A binder for subunit F of the V/A-type H+-transporting ATPase from Eubacteriales faces a chemically mixed surface. Nonpolar side chains from the target's strands and helices lie beside charged residues and exposed backbone, so a partner has to exclude water from the first without leaving the others short of polar contacts.

The target sequence is: MRFFLISDNSDAMNGLRLAGIEGTVARSEADLRNALEMAAQQPDIAVLLVTEKIAETYTATLDSARAAGGPLLITVPSTGGGAAGKDRLTRYIREAIGVKI

The starting design, a helical minibinder of 92 residues, is: SDFRRKAYADAKAVYDAILDNGLSEAAIRLLALIVMDEIERIYEKTEVDEEENEILRLAYEAYSILAEYPGSEEARERIEEKFDEAREVAEQ

The predicted pose of the binder on its target:
């Protein structure tokens, strides 16, 4: 079983890829639906990670995916966004792998 | 109830998936921190009942141990005791 990330931005995707977690960026609801469908067709994907922005923006689409019995959906904390020192995901990545990012 | 059983089942399913994937210790720690953050978010955003709150607290403690000792077989025993306790609460 493995994890897959659906992100609103490339920084989160690249950060998790450093830890060996594959992902894609979705910039629209159509991108998200395509990513959800691709993941549902891969039985080894047990958990989908979605960024907070994706979860907040496309709540109904994710609710439908949950109801369809797809992989577990877990929200990943936000990456940067202009506010200095507020990037929880970058902090977690740094803590986990011990590498300055 | 169904919500309590789902809270336990989801937390346990993620833990089993983390261990079943041959992930590096760094990846295990990262995923544990992400799950702890998700549990905090659920706790802060919803008014959960007392028993569901206890399940989330036990899961949080389990993932905290996993984040601290991602490669320790001895720690896995402690973690699984936390999940066993959470299961018992969920089945009440």
């Amino acid at each position: 079983m493995r994890f897959f990330l659906i992100s609103d931005n490339s920084d989160a995707m690249n950060g998790l890829r450093l830890a060996g977690i594959e992902g894609t960026v979705a910039r629209s609801e159509a991108d998200l639906r395509n990513a959800l469908e691709m993941a549902a067709q891969q039985p080894d994907i047990a958990v989908l990670l979605v960024t907070e922005k994706i979860a907040e923006t496309y709540t109904a689409t994710l609710d439908s995916a949950r109801a369809a019995g797809g992989p577990l959906l877990i929200t990943v904390p936000s990456t940067g966004g202009g506010a200095a020192g507020k990037d929880r995901l970058t902090r977690y990545i740094r803590e986990a792998i011990g590498v300055k990012i | 109830s169904d919500f309590r059983r789902k809270a336990y089942a989801d937390a346990k399913a993620v833990y089993d998936a983390i261990l079943d994937n041959g992930l590096s210790e760094a990846a295990i720690r990262l995923l544990a921190l992400i799950v702890m953050d998700e549990i905090e978010r659920i706790y802060e955003k919803t008014e959960v009942d007392e028993e569901e709150n206890e399940i989330l607290r036990l899961a949080y403690e389990a993932y905290s141990i996993l984040a601290e000792y991602p490669g320790s077989e001895e720690a896995r025993e402690r973690i699984e005791e936390k999940f066993d306790e959470a299961r018992e609460v969920a089945e009440q």

All structures and changes in binding described here are predictions, not measurements. Each trial modifies the current lead, initially the starting design, and is compared with it.

In trial 1, the R41Y variant is predicted to bind much more weakly than the current lead. The binder's R41, on helix 2, forms a salt bridge with target E52 and rests against T75, although it also lies near the like charge of target R88. Tyrosine cannot preserve the ion pair, but the variant has no reliable modelled placement, so the cause remains uncertain.

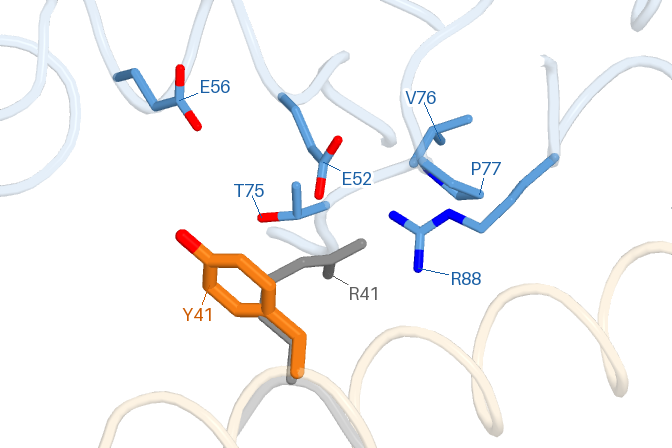
R41Y laid onto the earlier design's pose near target E52, T75 and R88, with the old side chain gray, the new one orange and target residues blue. These views use one predicted model apiece and draw its polar contacts as dashes; some don't hold up in repeat predictions, and the text doesn't count them.

If the binder is given I34T in trial 2, it is expected to bind far worse. Its I34, also on helix 2, lies against target V76. Threonine offers less nonpolar surface and brings a hydroxyl that may be costly to bury, though the variant cannot be positioned well enough to check this.

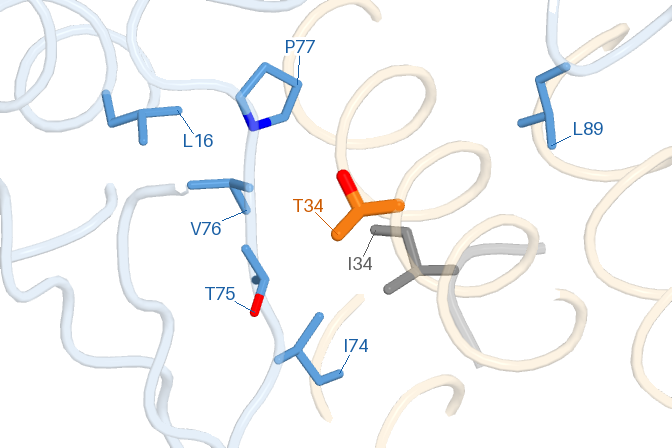
I34T among target L16, I74, V76 and L89.

Following A17L/R41T in trial 3, the binder is expected to hold about as tightly as the current lead. On helix 1, leucine extends alanine's contact with target F3 to M1, A46 and V47. Threonine at 41 gives up the salt bridge and finds no lasting partner. A gain may offset a loss, but neither is tested alone.

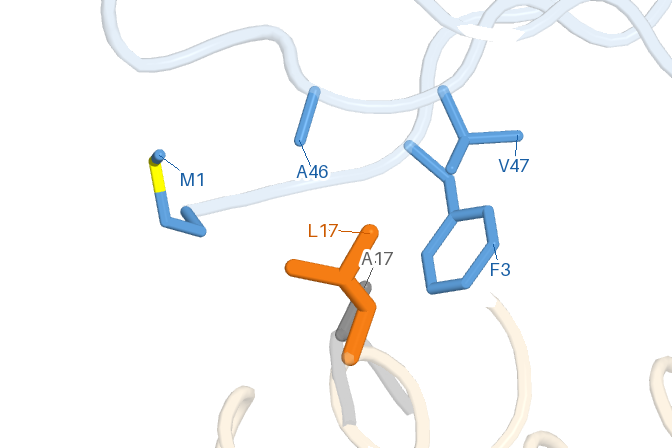
A17L beside target M1, F3, A46 and V47.

In trial 4, L31V/L33S/I34V is predicted to be strongly unfavorable for binding. In the current lead, L31 meets target F3 and I21, L33 meets target Y92, and I34 meets target V76. Shortening all three plausibly strips helix 2 of much of its nonpolar grip, and no dependable model of the complex emerges.

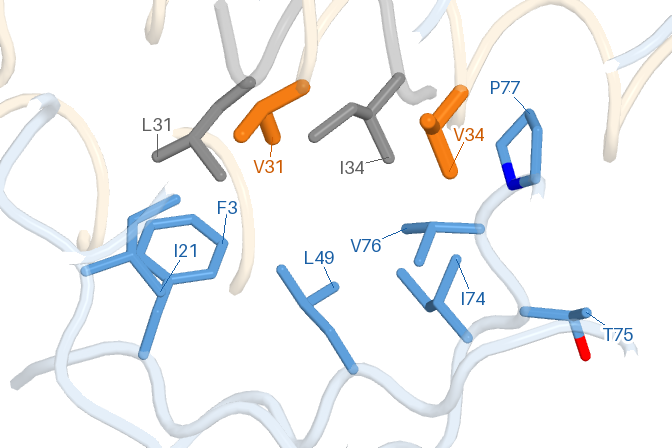
L31V and I34V with target F3, I21, L49 and V76.

V14L, in trial 5, is likely a wash. Valine on helix 1 touches target I74, while the longer leucine also reaches F3 and V47. The wider contact brings no predicted advantage, and the starting design remains the current lead.

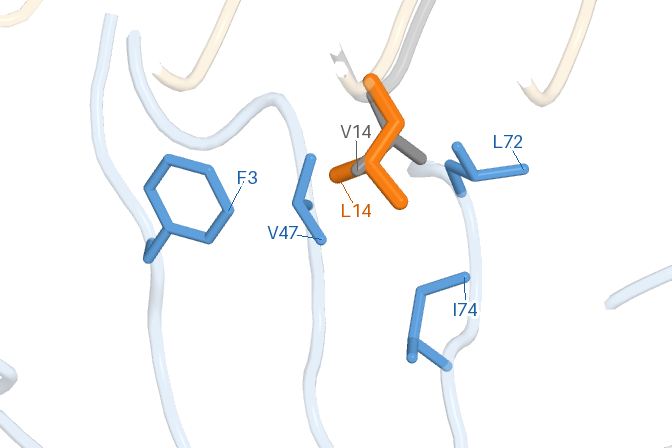
V14L facing target F3, V47, L72 and I74.

The predicted effect of A27G/L33Y in trial 6 is to strengthen binding. Tyrosine keeps leucine's contact with target Y92 and extends along that helix to E95 and A96, while glycine largely withdraws from target A19. The binder's N21 also gains contact with target F3. The broad ring may cover the helix better, or the missing methyl may allow a closer approach. Both substitutions pass into the current lead.

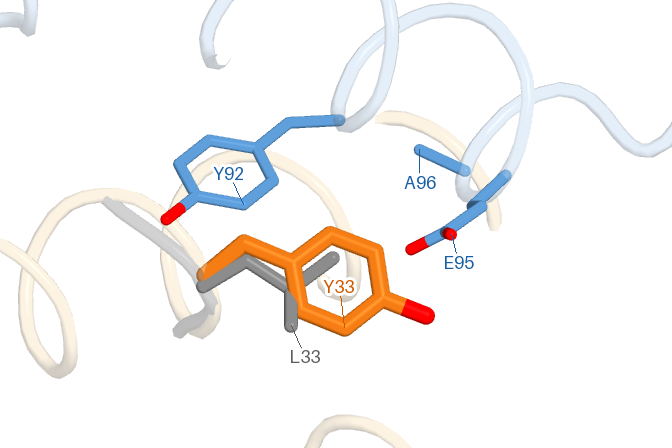
L33Y alongside target Y92, E95 and A96.

In trial 7, the N21S variant is predicted to show much stronger binding than the current lead. This binder loop residue loses its hydrogen bond to the backbone of target M1 but still touches F3. Its neighbors gain: binder D20 forms a backbone-to-backbone hydrogen bond with target M1, and binder L23 settles against target G20 and I21. The smaller side chain seems to let the whole segment seat better. N21S is carried forward.

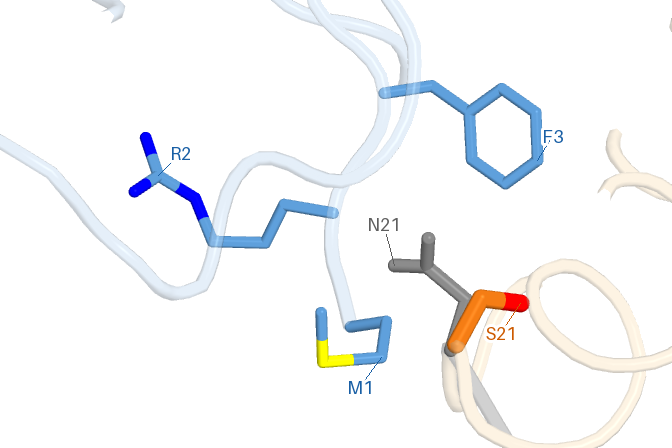
N21S next to target M1, R2 and F3.

Given L30F/D37L in trial 8, the binder is predicted to bind far worse. Phenylalanine exchanges contact with target A19 for I21 and L89, and binder S21, L23 and Y33 each lose some packing. Leucine at 37 still touches target P77 and Y92 but forfeits aspartate's salt bridge to R88 and hydrogen bond to Y92. Either the lost polar pairing or the ring's bulk could be responsible.

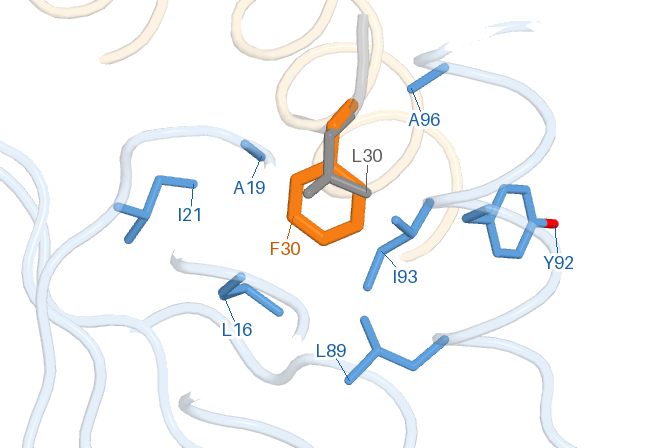
L30F among target L16, A19, I21, L89, Y92 and I93.

Following D10F/Y33I/E38H in trial 9, the binder is expected to bind less tightly. Phenylalanine covers target L72 and I74, where aspartate only grazed L72, and histidine adds a hydrogen bond to the backbone of target T75. Isoleucine retains target Y92 but loses E95 and A96, and binder V14 leaves target F3. These losses may outweigh the gains, though no single substitution can be blamed.

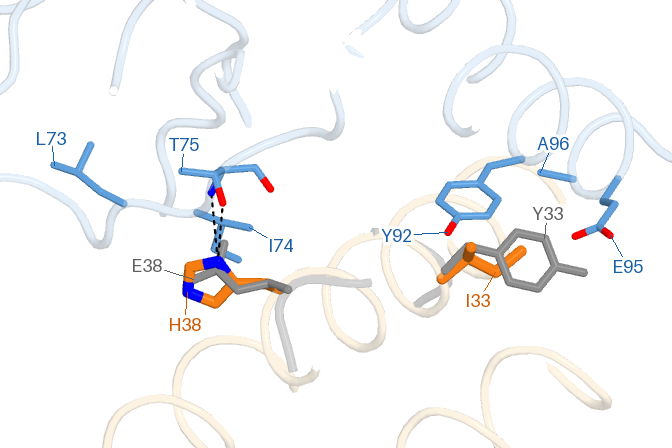
Y33I and E38H with target I74, T75, Y92, E95 and A96.

In trial 10, D20E is computed to be neutral for binding. Both acids lie against target M1 and hydrogen bond to it through the main chain, an interaction that should depend little on side-chain length.

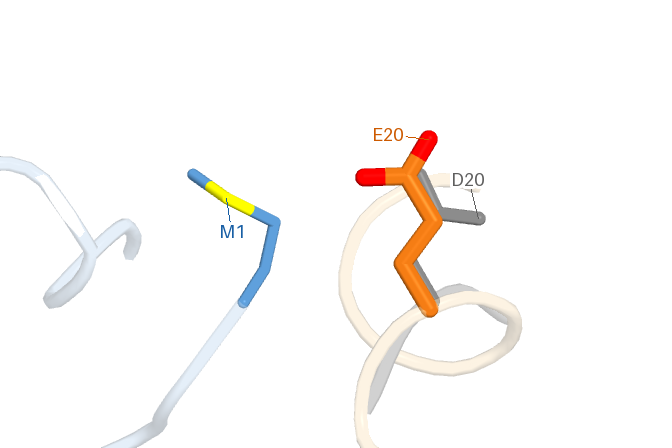
D20E beside target M1.

A13F/A26K/Y33R, in trial 11, is expected to make little difference. Phenylalanine reaches target M1, A46 and L72, where alanine had scarcely any contact, and lysine touches target A96 as well as I97. Arginine keeps target Y92 but loses E95 and A96 and approaches the positive R91. Added packing may balance a less suitable residue at 33.

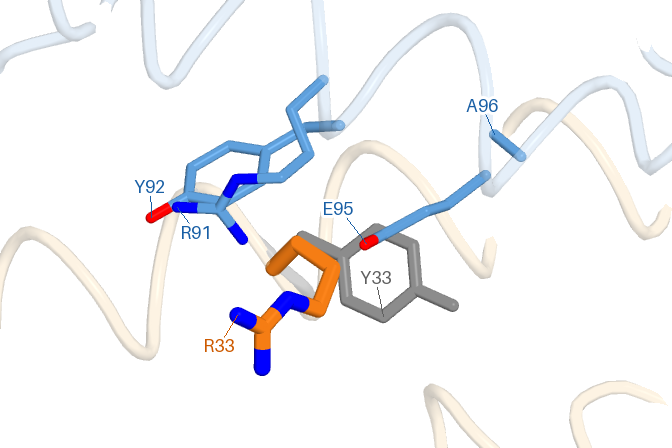
Y33R near target R91, Y92, E95 and A96.

The modelled effect of G27E in trial 12 is to weaken binding sharply. Glutamate presses on target A19, which glycine only brushes. Although binder L23 and R41 gain contacts, D20 loses its backbone bond to target M1, S21 leaves target F3, and L23 leaves target G20. A large charged group in this close, nonpolar spot probably displaces the neighboring loop.

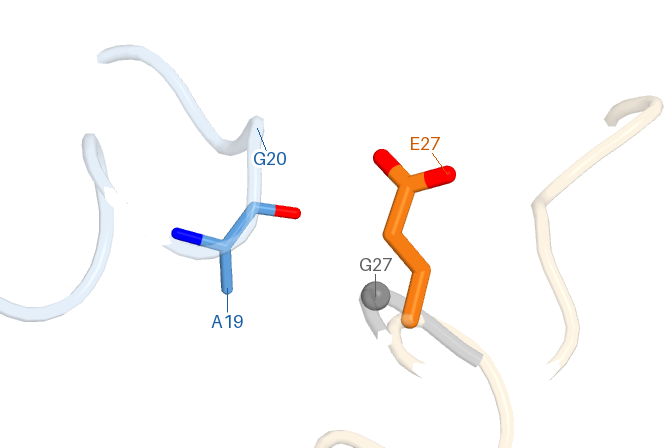
G27E opposite target A19 and G20.

In trial 13, the D20E/A26P variant is predicted to bind on par with the current lead. The backbone bond to target M1 persists, and proline touches target I97 as alanine does. Position 26 lies near the start of helix 2, where proline is often tolerated. Binder R41 gains contact with target T75, without evident benefit.

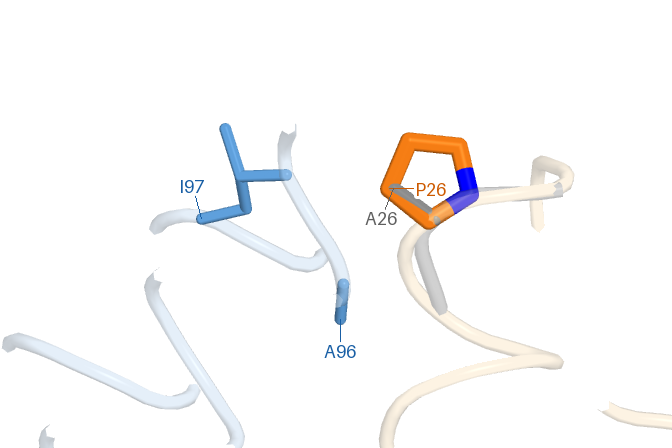
A26P beside target A96 and I97.

If the binder receives E38D/Y43K/I55V in trial 14, it is predicted to bind better. The shorter acid at 38 touches target T75 in addition to I74, and binder R41 also comes against T75. Positions 43 on helix 2 and 55 on helix 3 have no persistent target contact before or after. A closer fit along the target strand is plausible, but indirect effects through the binder's fold remain possible. All three substitutions join the current lead.

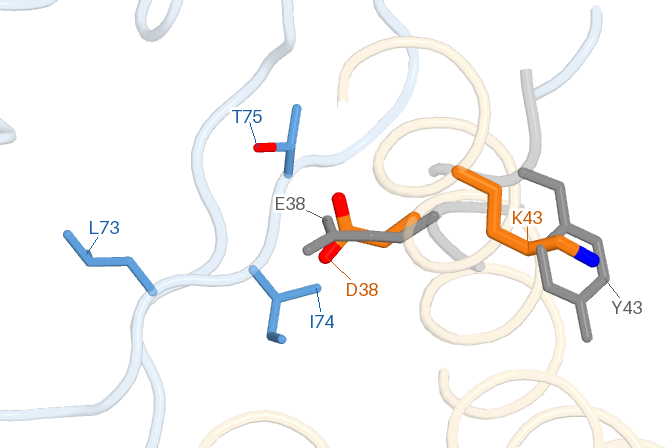
E38D and Y43K, shown with target L73, I74 and T75.

Following D37S/E73P in trial 15, the binder is predicted to hold about as tightly as the current lead. Serine stays against target P77 and Y92, loses the hydrogen bond to Y92, and replaces the salt bridge to R88 with a hydrogen bond. Binder E40 now pairs with that arginine, which may compensate. Position 73, on helix 4, stays out of the interface.

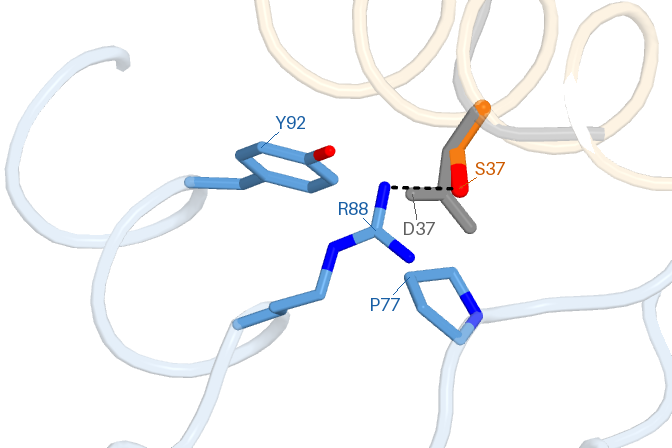
D37S with target P77, R88 and Y92.

In trial 16, A13G/L23K/L31R is expected to be very unfavorable for binding. Arginine keeps target F3 and I21 but loses L49, placing a charge among hydrocarbon groups. Lysine nearly lets go of target G20, and glycine, which like alanine only grazes target L72, may loosen helix 1. Binder V14 and A17 leave target F3, and A26 leaves target I97. Charge burial is a reasonable suspect, though it is not isolated.

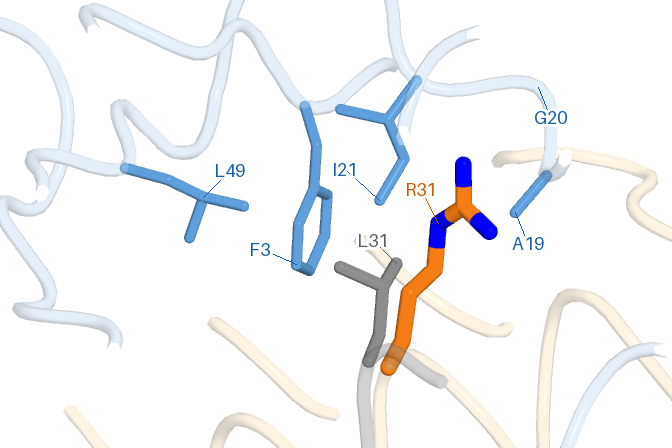
L31R among target F3, I21 and L49.

I34V/D38E, in trial 17, is a predicted setback. Valine keeps target V76 but no longer reaches L89, while glutamate keeps target I74 and loses T75. Each substitution changes the side chain by only one carbon, and either could loosen the fit.

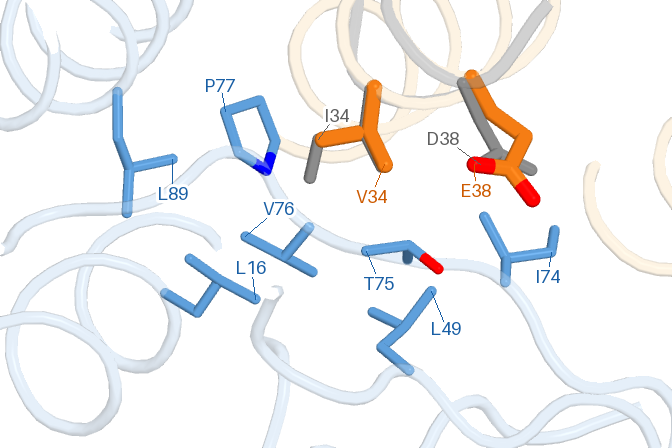
I34V and D38E with target I74, T75, V76 and L89.

The best design overall comes from trial 14. It carries N21S/A27G/L33Y/E38D/Y43K/I55V and is predicted to bind far better than the starting design.

Its sequence is: SDFRRKAYADAKAVYDAILDSGLSEAGIRLLAYIVMDDIERIKEKTEVDEEENEVLRLAYEAYSILAEYPGSEEARERIEEKFDEAREVAEQ

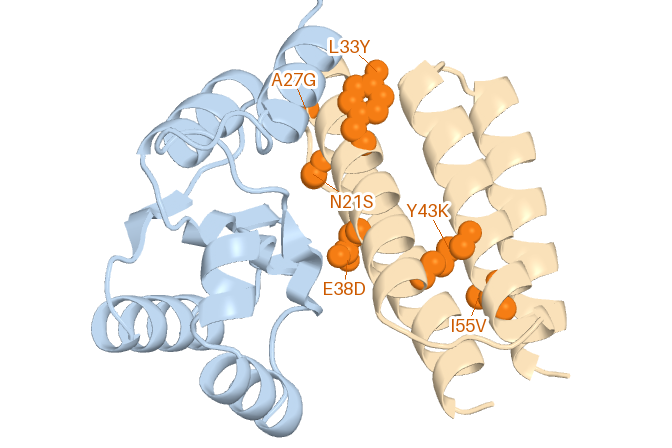
The whole final complex, with the target pale blue, the binder pale orange and side chains that differ from the start as orange spheres.

Against this target, the predictions favor a nonpolar core on binder helix 2: L30 against target L16, A19, Y92 and I93; L31 against target F3, I21 and L49; and I34 against target V76 and L89. Large aliphatic side chains suit these positions, and variants that include shorter, aromatic or charged replacements fare worse, although only I34T is tested alone. On helix 1, V14, A17 and I18 cover target F3, and extra bulk on that helix shows no clear benefit.

Around the core, the favored binder has a small serine at 21, with the backbone of residue 20 bonded to target M1, and glycine at 27 together with a tyrosine at 33 that spans target Y92, E95 and A96. At the polar end, binder D37 pairs with target R88, D38 lies along target I74 and T75, and R41 pairs with target E52. Either salt bridge appears replaceable when other contacts are gained. The predictions argue against tyrosine at 41, glutamate at 27, polar groups in the core and, more tentatively, leaving target R88 without a polar partner.